Client: The target is L-rhamnose 1-epimerase from Pseudoruegeria sp. SK021.

Target sequence: MMRYGMIIGLHADKIDEYKALHAKVWPDVLAAISRNGVRNFTIFLREPENLLFGVFDYDGDDYAEAARRIDADPVTQQWYKVTEPCQKPLPSRSDGEWWSFMENVFHLD

Starting minibinder: MVKIIVAGNMVYIIFKADVDEEELEKYSEKMKELAKVLKEKFPDLDVQLIELDGGLFVFVFDKDGEDFTEEEIKELQEYAEKILQ

Predicted structure:
Amino acid sequence: MMRYGMIIGLHADKIDEYKALHAKVWPDVLAAISRNGVRNFTIFLREPENLLFGVFDYDGDDYAEAARRIDADPVTQQWYKVTEPCQKPLPSRSDGEWWSFMENVFHLD
Amino acid sequence: MVKIIVAGNMVYIIFKADVDEEELEKYSEKMKELAKVLKEKFPDLDVQLIELDGGLFVFVFDKDGEDFTEEEIKELQEYAEKILQ
Repeated sequence: MMRYGMIIGLHADKIDEYKALHAKVWPDVLAAISRNGVRNFTIFLREPENLLFGVFDYDGDDYAEAARRIDADPVTQQWYKVTEPCQKPLPSRSDGEWWSFMENVFHLD
Repeated sequence: MVKIIVAGNMVYIIFKADVDEEELEKYSEKMKELAKVLKEKFPDLDVQLIELDGGLFVFVFDKDGEDFTEEEIKELQEYAEKILQ
């Protein structure tokens, strides 16, 4: 099982909206994430810097393919239509990135 | 301020308590009573009150897997704005 960390900004005027959406995520979105091998998914918010940190485990062999399957699900696309306007990609993001993935530098079981 | 997010079969009504921190517990009890009123007003909807840090409150309406009509959304918005004022 591989652990991933990712970071994205959050628009200051969208914080309450983002928190509300994640207080009750749509069941079909949760299902799409879970059936594609994503486990232990947590999003932390750091104010006043307004940064989101996503951490999850992936239980599979090819996360890039799993991510494509998650993104291709119509329910996930509808979910992104409400969550992505809240998010502020980092200026340093690679081409094609929305969330920026971070290097794993330490792990203890 | 009241914000509304409409997403297929879910509607989120988002608002902050306009009270001092010392009055948040009383405000929370008032919102729990309001959730009961909303459940009676809209018996075909699942209504959930979610309380978040910093006096942030959310009513979540779920139409049991069915999409909300524009008329239903307008009714929810107008009623929520009325009772949260």

Consultant: All structures and effects discussed here come from computational prediction, not measurement, and real binding may differ.

Client: The first candidate is E25K/Y27A, at two positions in the binder's first helix with no steady target contact. True or false: predicted binding changes very little.

Consultant: False; it improves, and this becomes the template. Neither new residue engages the target, so contacts don't explain the gain.

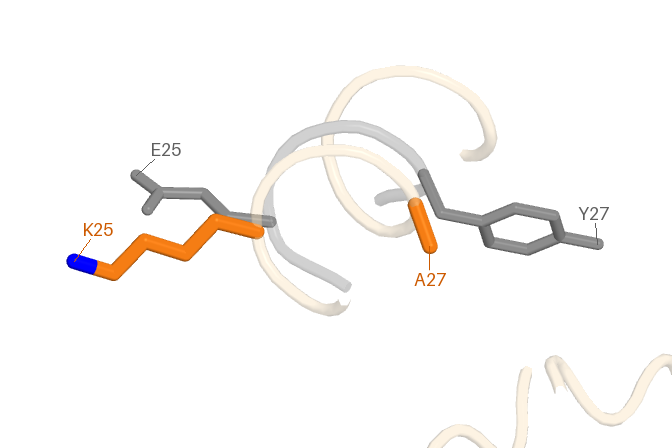
E25K/Y27A, with no target residue close enough to draw; close-ups show old side chains in gray, new ones in orange and target residues in blue. Dashes in these pictures mark polar contacts in a single prediction; only those that persist from model to model count as bonds in the text.

Client: In the binder's fourth strand, L56 rests against target D16 and K19, and V58 against target A20. After L56I/V58H, is binding expected to be more or less avid?

Consultant: Far less avid, it seems, and no reliable binding arrangement emerges. A bulky, polar histidine may fit poorly over the target's alanine, though I56 could contribute.

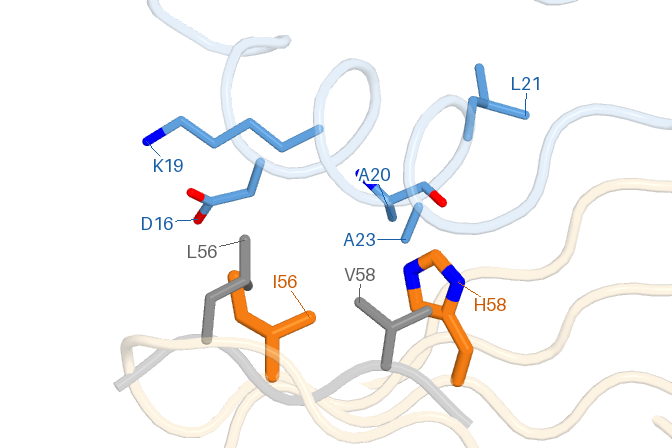
L56I/V58H beside target D16, K19, A20, L21 and A23.

Client: Take M10W/Y12Q/L56I/V60I. M10 touches target K24 and P27, L56 target D16 and K19, and V60 target K24. Y12, in the second strand, lies against target A20, L21 and K24, hydrogen bonding to the K24 backbone and W26. Is the predicted binding tighter or looser?

Consultant: Much looser. W10 spreads across target K24 to P27, I56 keeps only target D16, and I60 and Q48 both meet target K24. But Q12 merely grazes the surface and loses both hydrogen bonds, a plausible main cost.

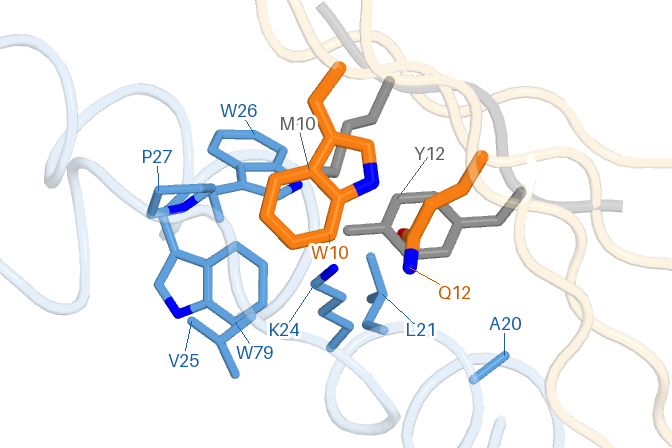
Y12Q and M10W with target A20, L21, K24, V25, W26, P27 and W79.

Client: I5, in the first strand, contacts target E17 and L21; I50, in the third, contacts target A23. With I5G/I50W, is modelled binding tightened or loosened?

Consultant: Greatly loosened, by the look of it. G5 loses its contacts, while W50 reaches target A23 and K24. M10 gains target W26, but Y12 stops packing against target K24. Glycine removes nonpolar surface and tends to destabilize strands, either of which could matter.

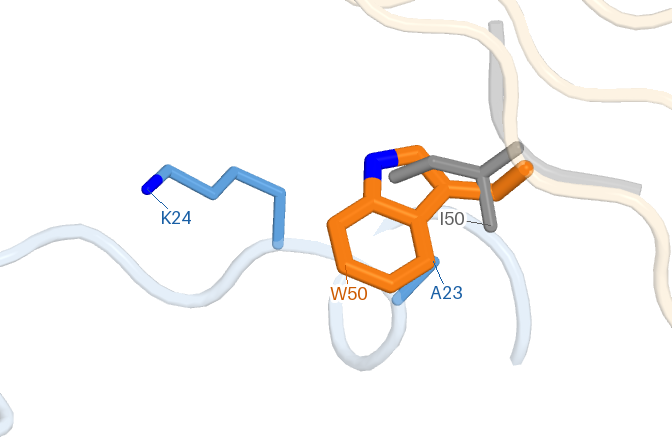
I50W beside target A23 and K24.

Client: I14 sits on target A20, and L52 on target K19 and A23. Predict the direction in which I14R/L52Y shifts affinity.

Consultant: Downward; affinity likely drops sharply, and the binder's placement becomes uncertain. Arginine brings a charge to a small nonpolar spot, which may be costly, but its effect can't be separated from the tyrosine's.

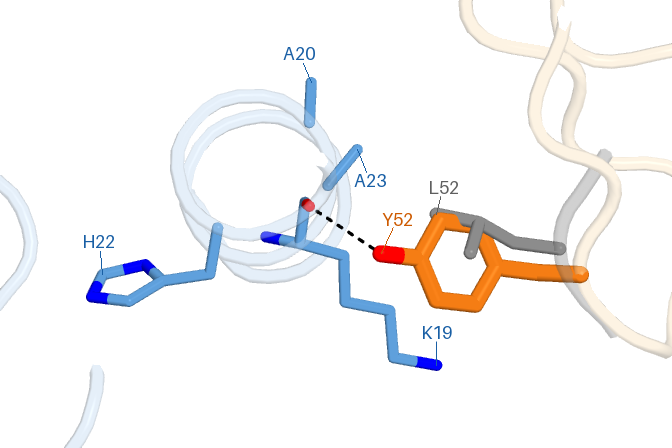
L52Y near target K19, A20, H22 and A23.

Client: I5E/Y12H replaces the isoleucine on target E17 and L21 and the doubly hydrogen-bonded tyrosine. True or false: computed binding hardly changes.

Consultant: False; it deteriorates severely. E5 keeps both contacts but puts a negative charge beside target E17. H12 retains only the bond to the target's K24 backbone, although M10 picks up target W26. Repulsion and lost tyrosine packing probably both hurt.

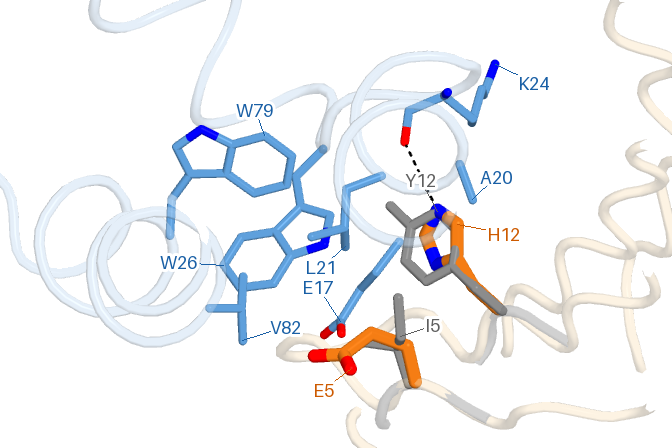
Y12H and I5E among target E17, A20, L21, K24, W26, W79 and V82.

Client: Consider M10W/L56I/V58I/V60A. The template's M10 meets target K24 and P27, while the other three cover target D16, K19, A20 and K24. More or less avid in the prediction?

Consultant: Less avid, it seems. W10 adds target W26, I58 adds target A23, and A60 still reaches target K24. I14 and Q48 also gain contacts. However, I56 only brushes its partners, I5 loses target L21, and A7 loses target W26. The sheet may sit less evenly on the target.

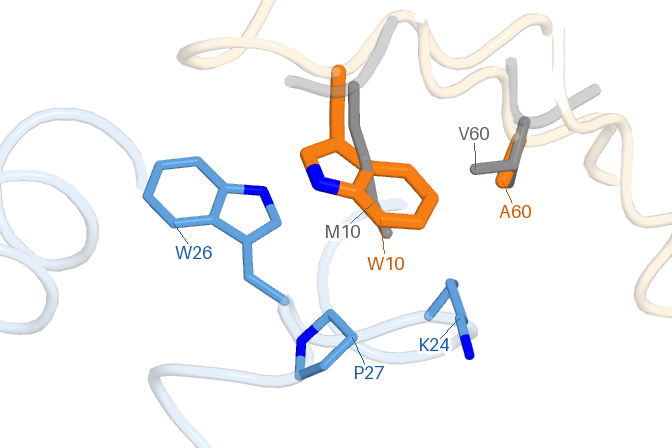
M10W and V60A with target K24, W26 and P27.

Client: Y12K/V58S changes two residues on target A20, including the tyrosine bonded to target K24 and W26. Is it predicted to be a tighter or looser binder?

Consultant: Far looser, with no dependable pose. Charged and polar side chains presumably make poor cover for the target's nonpolar A20 and L21.

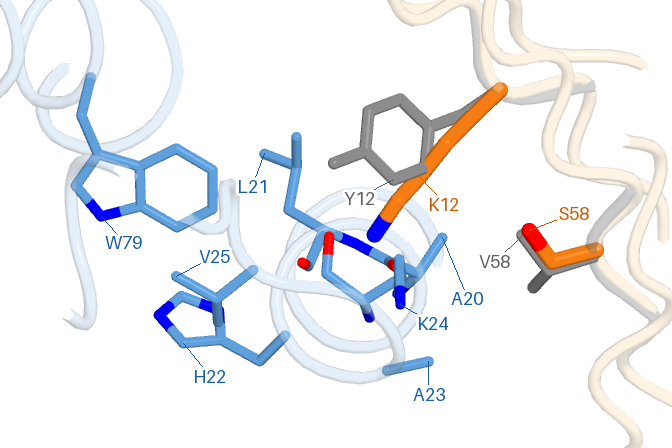
Y12K/V58S laid onto the template's pose, near target A20 through V25 and W79.

Client: I50 touches target A23, and V58 target A20. With I50L/V58L, is expected binding tightened or loosened?

Consultant: Markedly loosened, by the look of it. Both leucines keep the same partners, so contacts don't explain this. Leucine's different shape, or its weaker preference for strands, may be responsible.

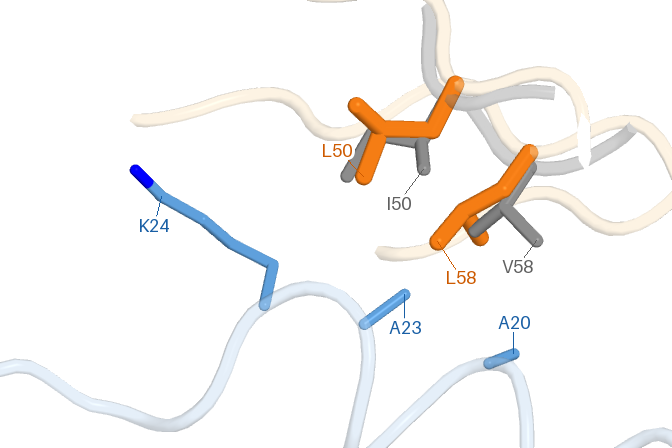
I50L/V58L facing target A20, A23 and K24.

Client: In the first strand, I5 contacts target E17 and L21, and A7 contacts target W26. Which way do you predict I5N/A7W shifts affinity?

Consultant: Downward; affinity likely drops. W7 spans target E17, L21, W26 and V82, adding a backbone hydrogen bond to that W26. Yet N5 disengages and Y12 loses its packing on target K24. The larger residue apparently doesn't make up for those losses.

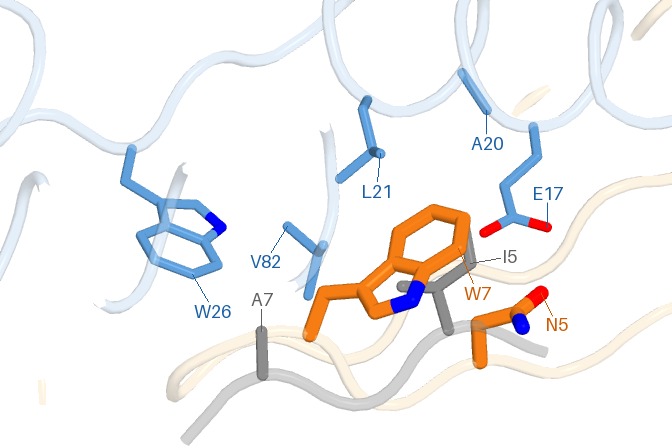
A7W and I5N with target E17, A20, L21, W26 and V82.

Client: In the second strand, M10 touches target K24 and P27, while V11 has no lasting target contact. True or false: M10Y/V11I leaves predicted binding almost unchanged.

Consultant: False; it improves, giving a new template. Y10 lies against target W26 and P27, where an aromatic ring plausibly complements theirs. I11 makes no steady contact but might help through the fold, so the credit stays shared.

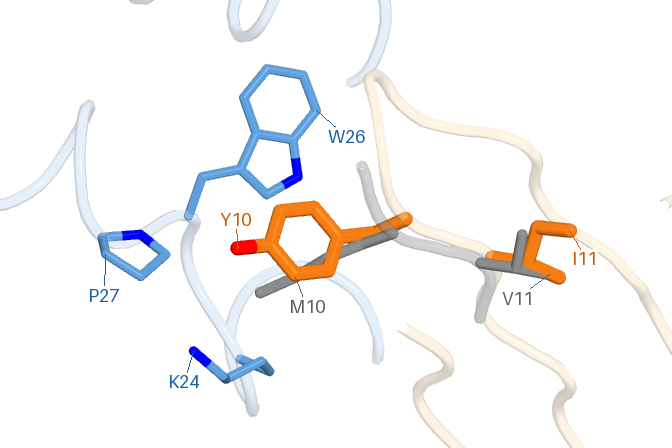
M10Y/V11I beside target K24, W26 and P27.

Client: M1S/I4M/S28R/Q77R changes the binder's N terminus, first strand and both helices, all at positions without steady target contact. Is modelled binding more or less avid?

Consultant: Apparently neither; it looks about the same, so the template stays. The new residues don't engage the target either, and an added contact between I14 and target E17 brings no evident benefit.

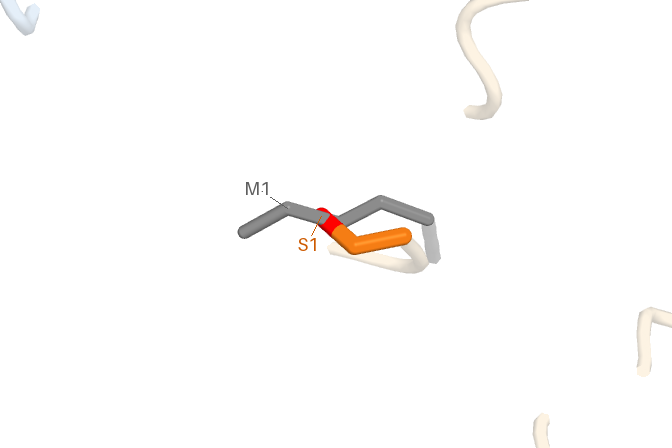
M1S, with no target residue near enough to draw.

Client: Next is K16R/A17Y/V37I/Y79L. Of these, only the binder's K16, in the second strand, steadily touches the target, forming a salt bridge with its D16. Tighter or looser, as predicted?

Consultant: Tighter, and it becomes the template. R16 keeps the bridge despite nearby target K19, and the other three make no steady contact. Binder K3 gains packing and a salt bridge with target E17, plus a hydrogen bond to the target's D13 backbone. These may outweigh A7 losing target V82 and Y10 losing target P27, though no single mutation can be credited.

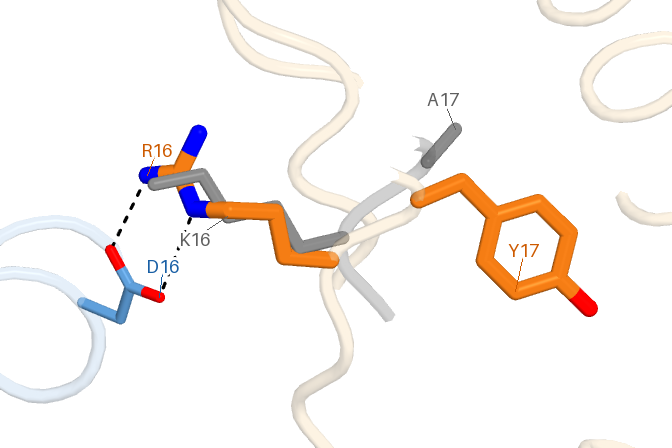
K16R and A17Y with target D16.

Client: A7 touches target W26, Y12 hydrogen bonds to target K24 and W26, R16 pairs with target D16, and I50 meets target A23 and K24. Does A7T/Y12W/R16M/I50V tighten or loosen computed binding?

Consultant: It loosens it greatly, by the look of it, leaving no trustworthy pose. Methionine cannot form the salt bridge, and tryptophan lacks tyrosine's hydroxyl, so both are suspects.

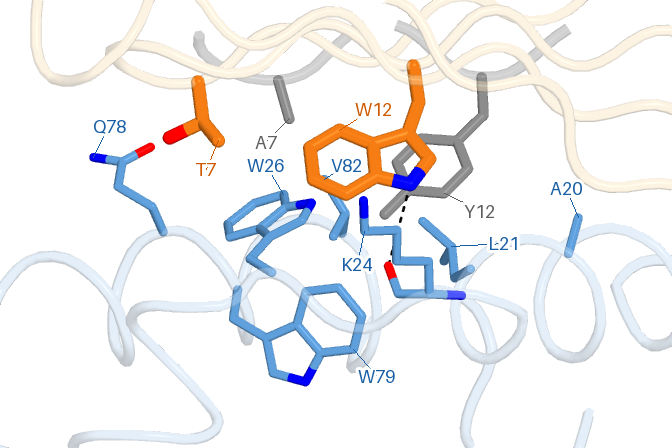
Y12W and A7T near target A20, L21, K24, W26, Q78, W79 and V82.

Client: I50 rests on target A23 and K24, and L52 on target K19 and A23. Predict the shift in affinity with I50D/L52W.

Consultant: Downward; affinity likely falls. D50 keeps only target A23, while W52 adds target A20. Y10 and Q48 gain contacts, but K3 loses its backbone bond to target D13 and packing on target E17, and I5 loses target V82. The binder may shift at the first strand's expense.

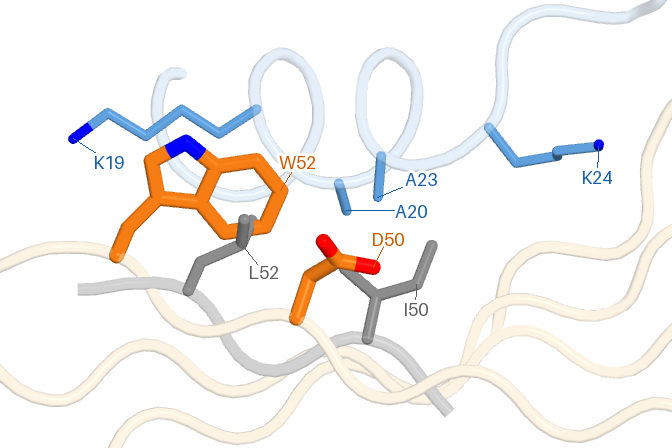
L52W and I50D with target K19, A20, A23 and K24.

Client: The binder's D64, in a loop, and L84, in the second helix, have no steady target contact. True or false: D64P/L84V barely alters predicted binding.

Consultant: False; it improves, and this is the new template. Neither replacement engages the target, so the cause is unclear. Proline might stiffen the loop.

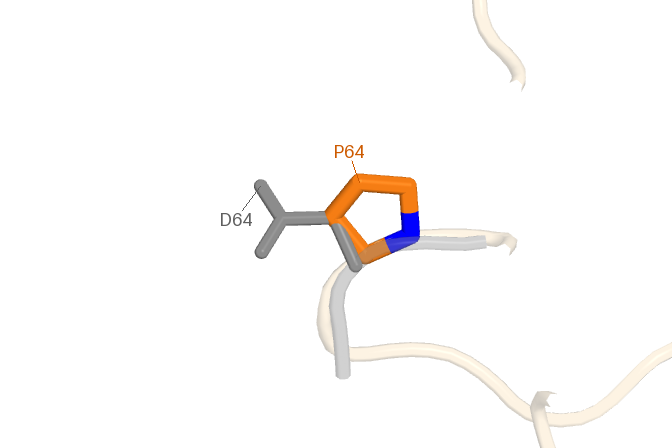
D64P, with no target residue within drawing range.

Client: Y10 lies against target W26, and L52 against target K19 and A23. After Y10E/L52V, is binding expected to be more or less avid?

Consultant: Much less avid, it seems. E10 still touches target W26 and even hydrogen bonds to it, but V52 scarcely reaches target A23, and I14 loses target D16. The new bond probably cannot repay the lost aromatic and nonpolar surface.

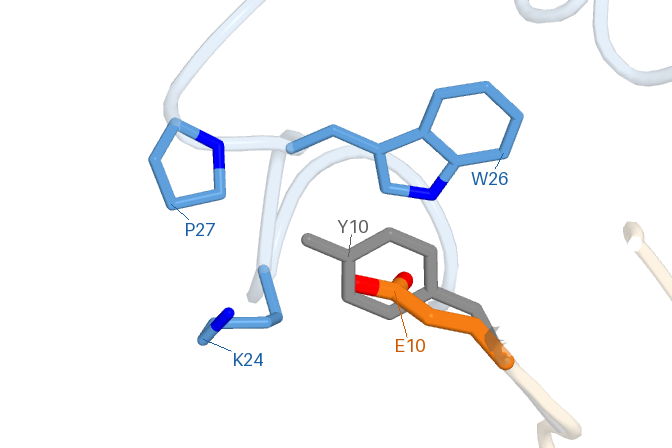
Y10E beside target K24, W26 and P27.

Client: Which design is best overall?

Consultant: The template combining E25K/Y27A, M10Y/V11I, K16R/A17Y/V37I/Y79L and D64P/L84V. It is predicted to bind far better than the start, with a confidently modelled interface.

Its sequence: MVKIIVAGNYIYIIFRYDVDEEELKKASEKMKELAKILKEKFPDLDVQLIELDGGLFVFVFDKPGEDFTEEEIKELQELAEKIVQ

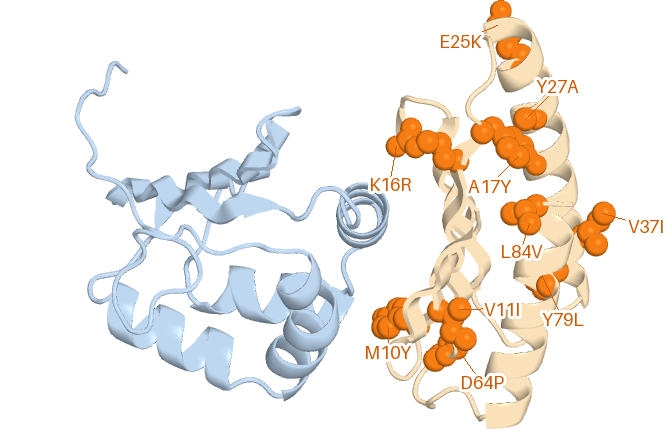
The final complex, with the target pale blue, the binder pale orange and side chains changed from the start as orange spheres.

Client: What does this target want from a binder?

Consultant: The predictions favor a largely nonpolar sheet laid over the target's helix around A20 and the following loop. Tyrosine suits binder position 12, covering target A20 and L21 while hydrogen bonding to the K24 backbone and W26. Around it, they favor I5 on target E17, L21 and V82, I14 and V58 on target A20, I50 and L52 on target A23, L56 on target D16 and K19, and V60 on target K24. Small A7 and aromatic Y10 meet target W26. At the edge, positive K3 and R16 pair with target E17 and D16.

They disfavor replacing Y12, putting an acid beside target E17, and adding polar groups or bulk over the target's alanines. Even conservative swaps there can fare badly, and extra contacts alone guarantee nothing. Mutations always came in groups, so these preferences for individual positions remain inferences.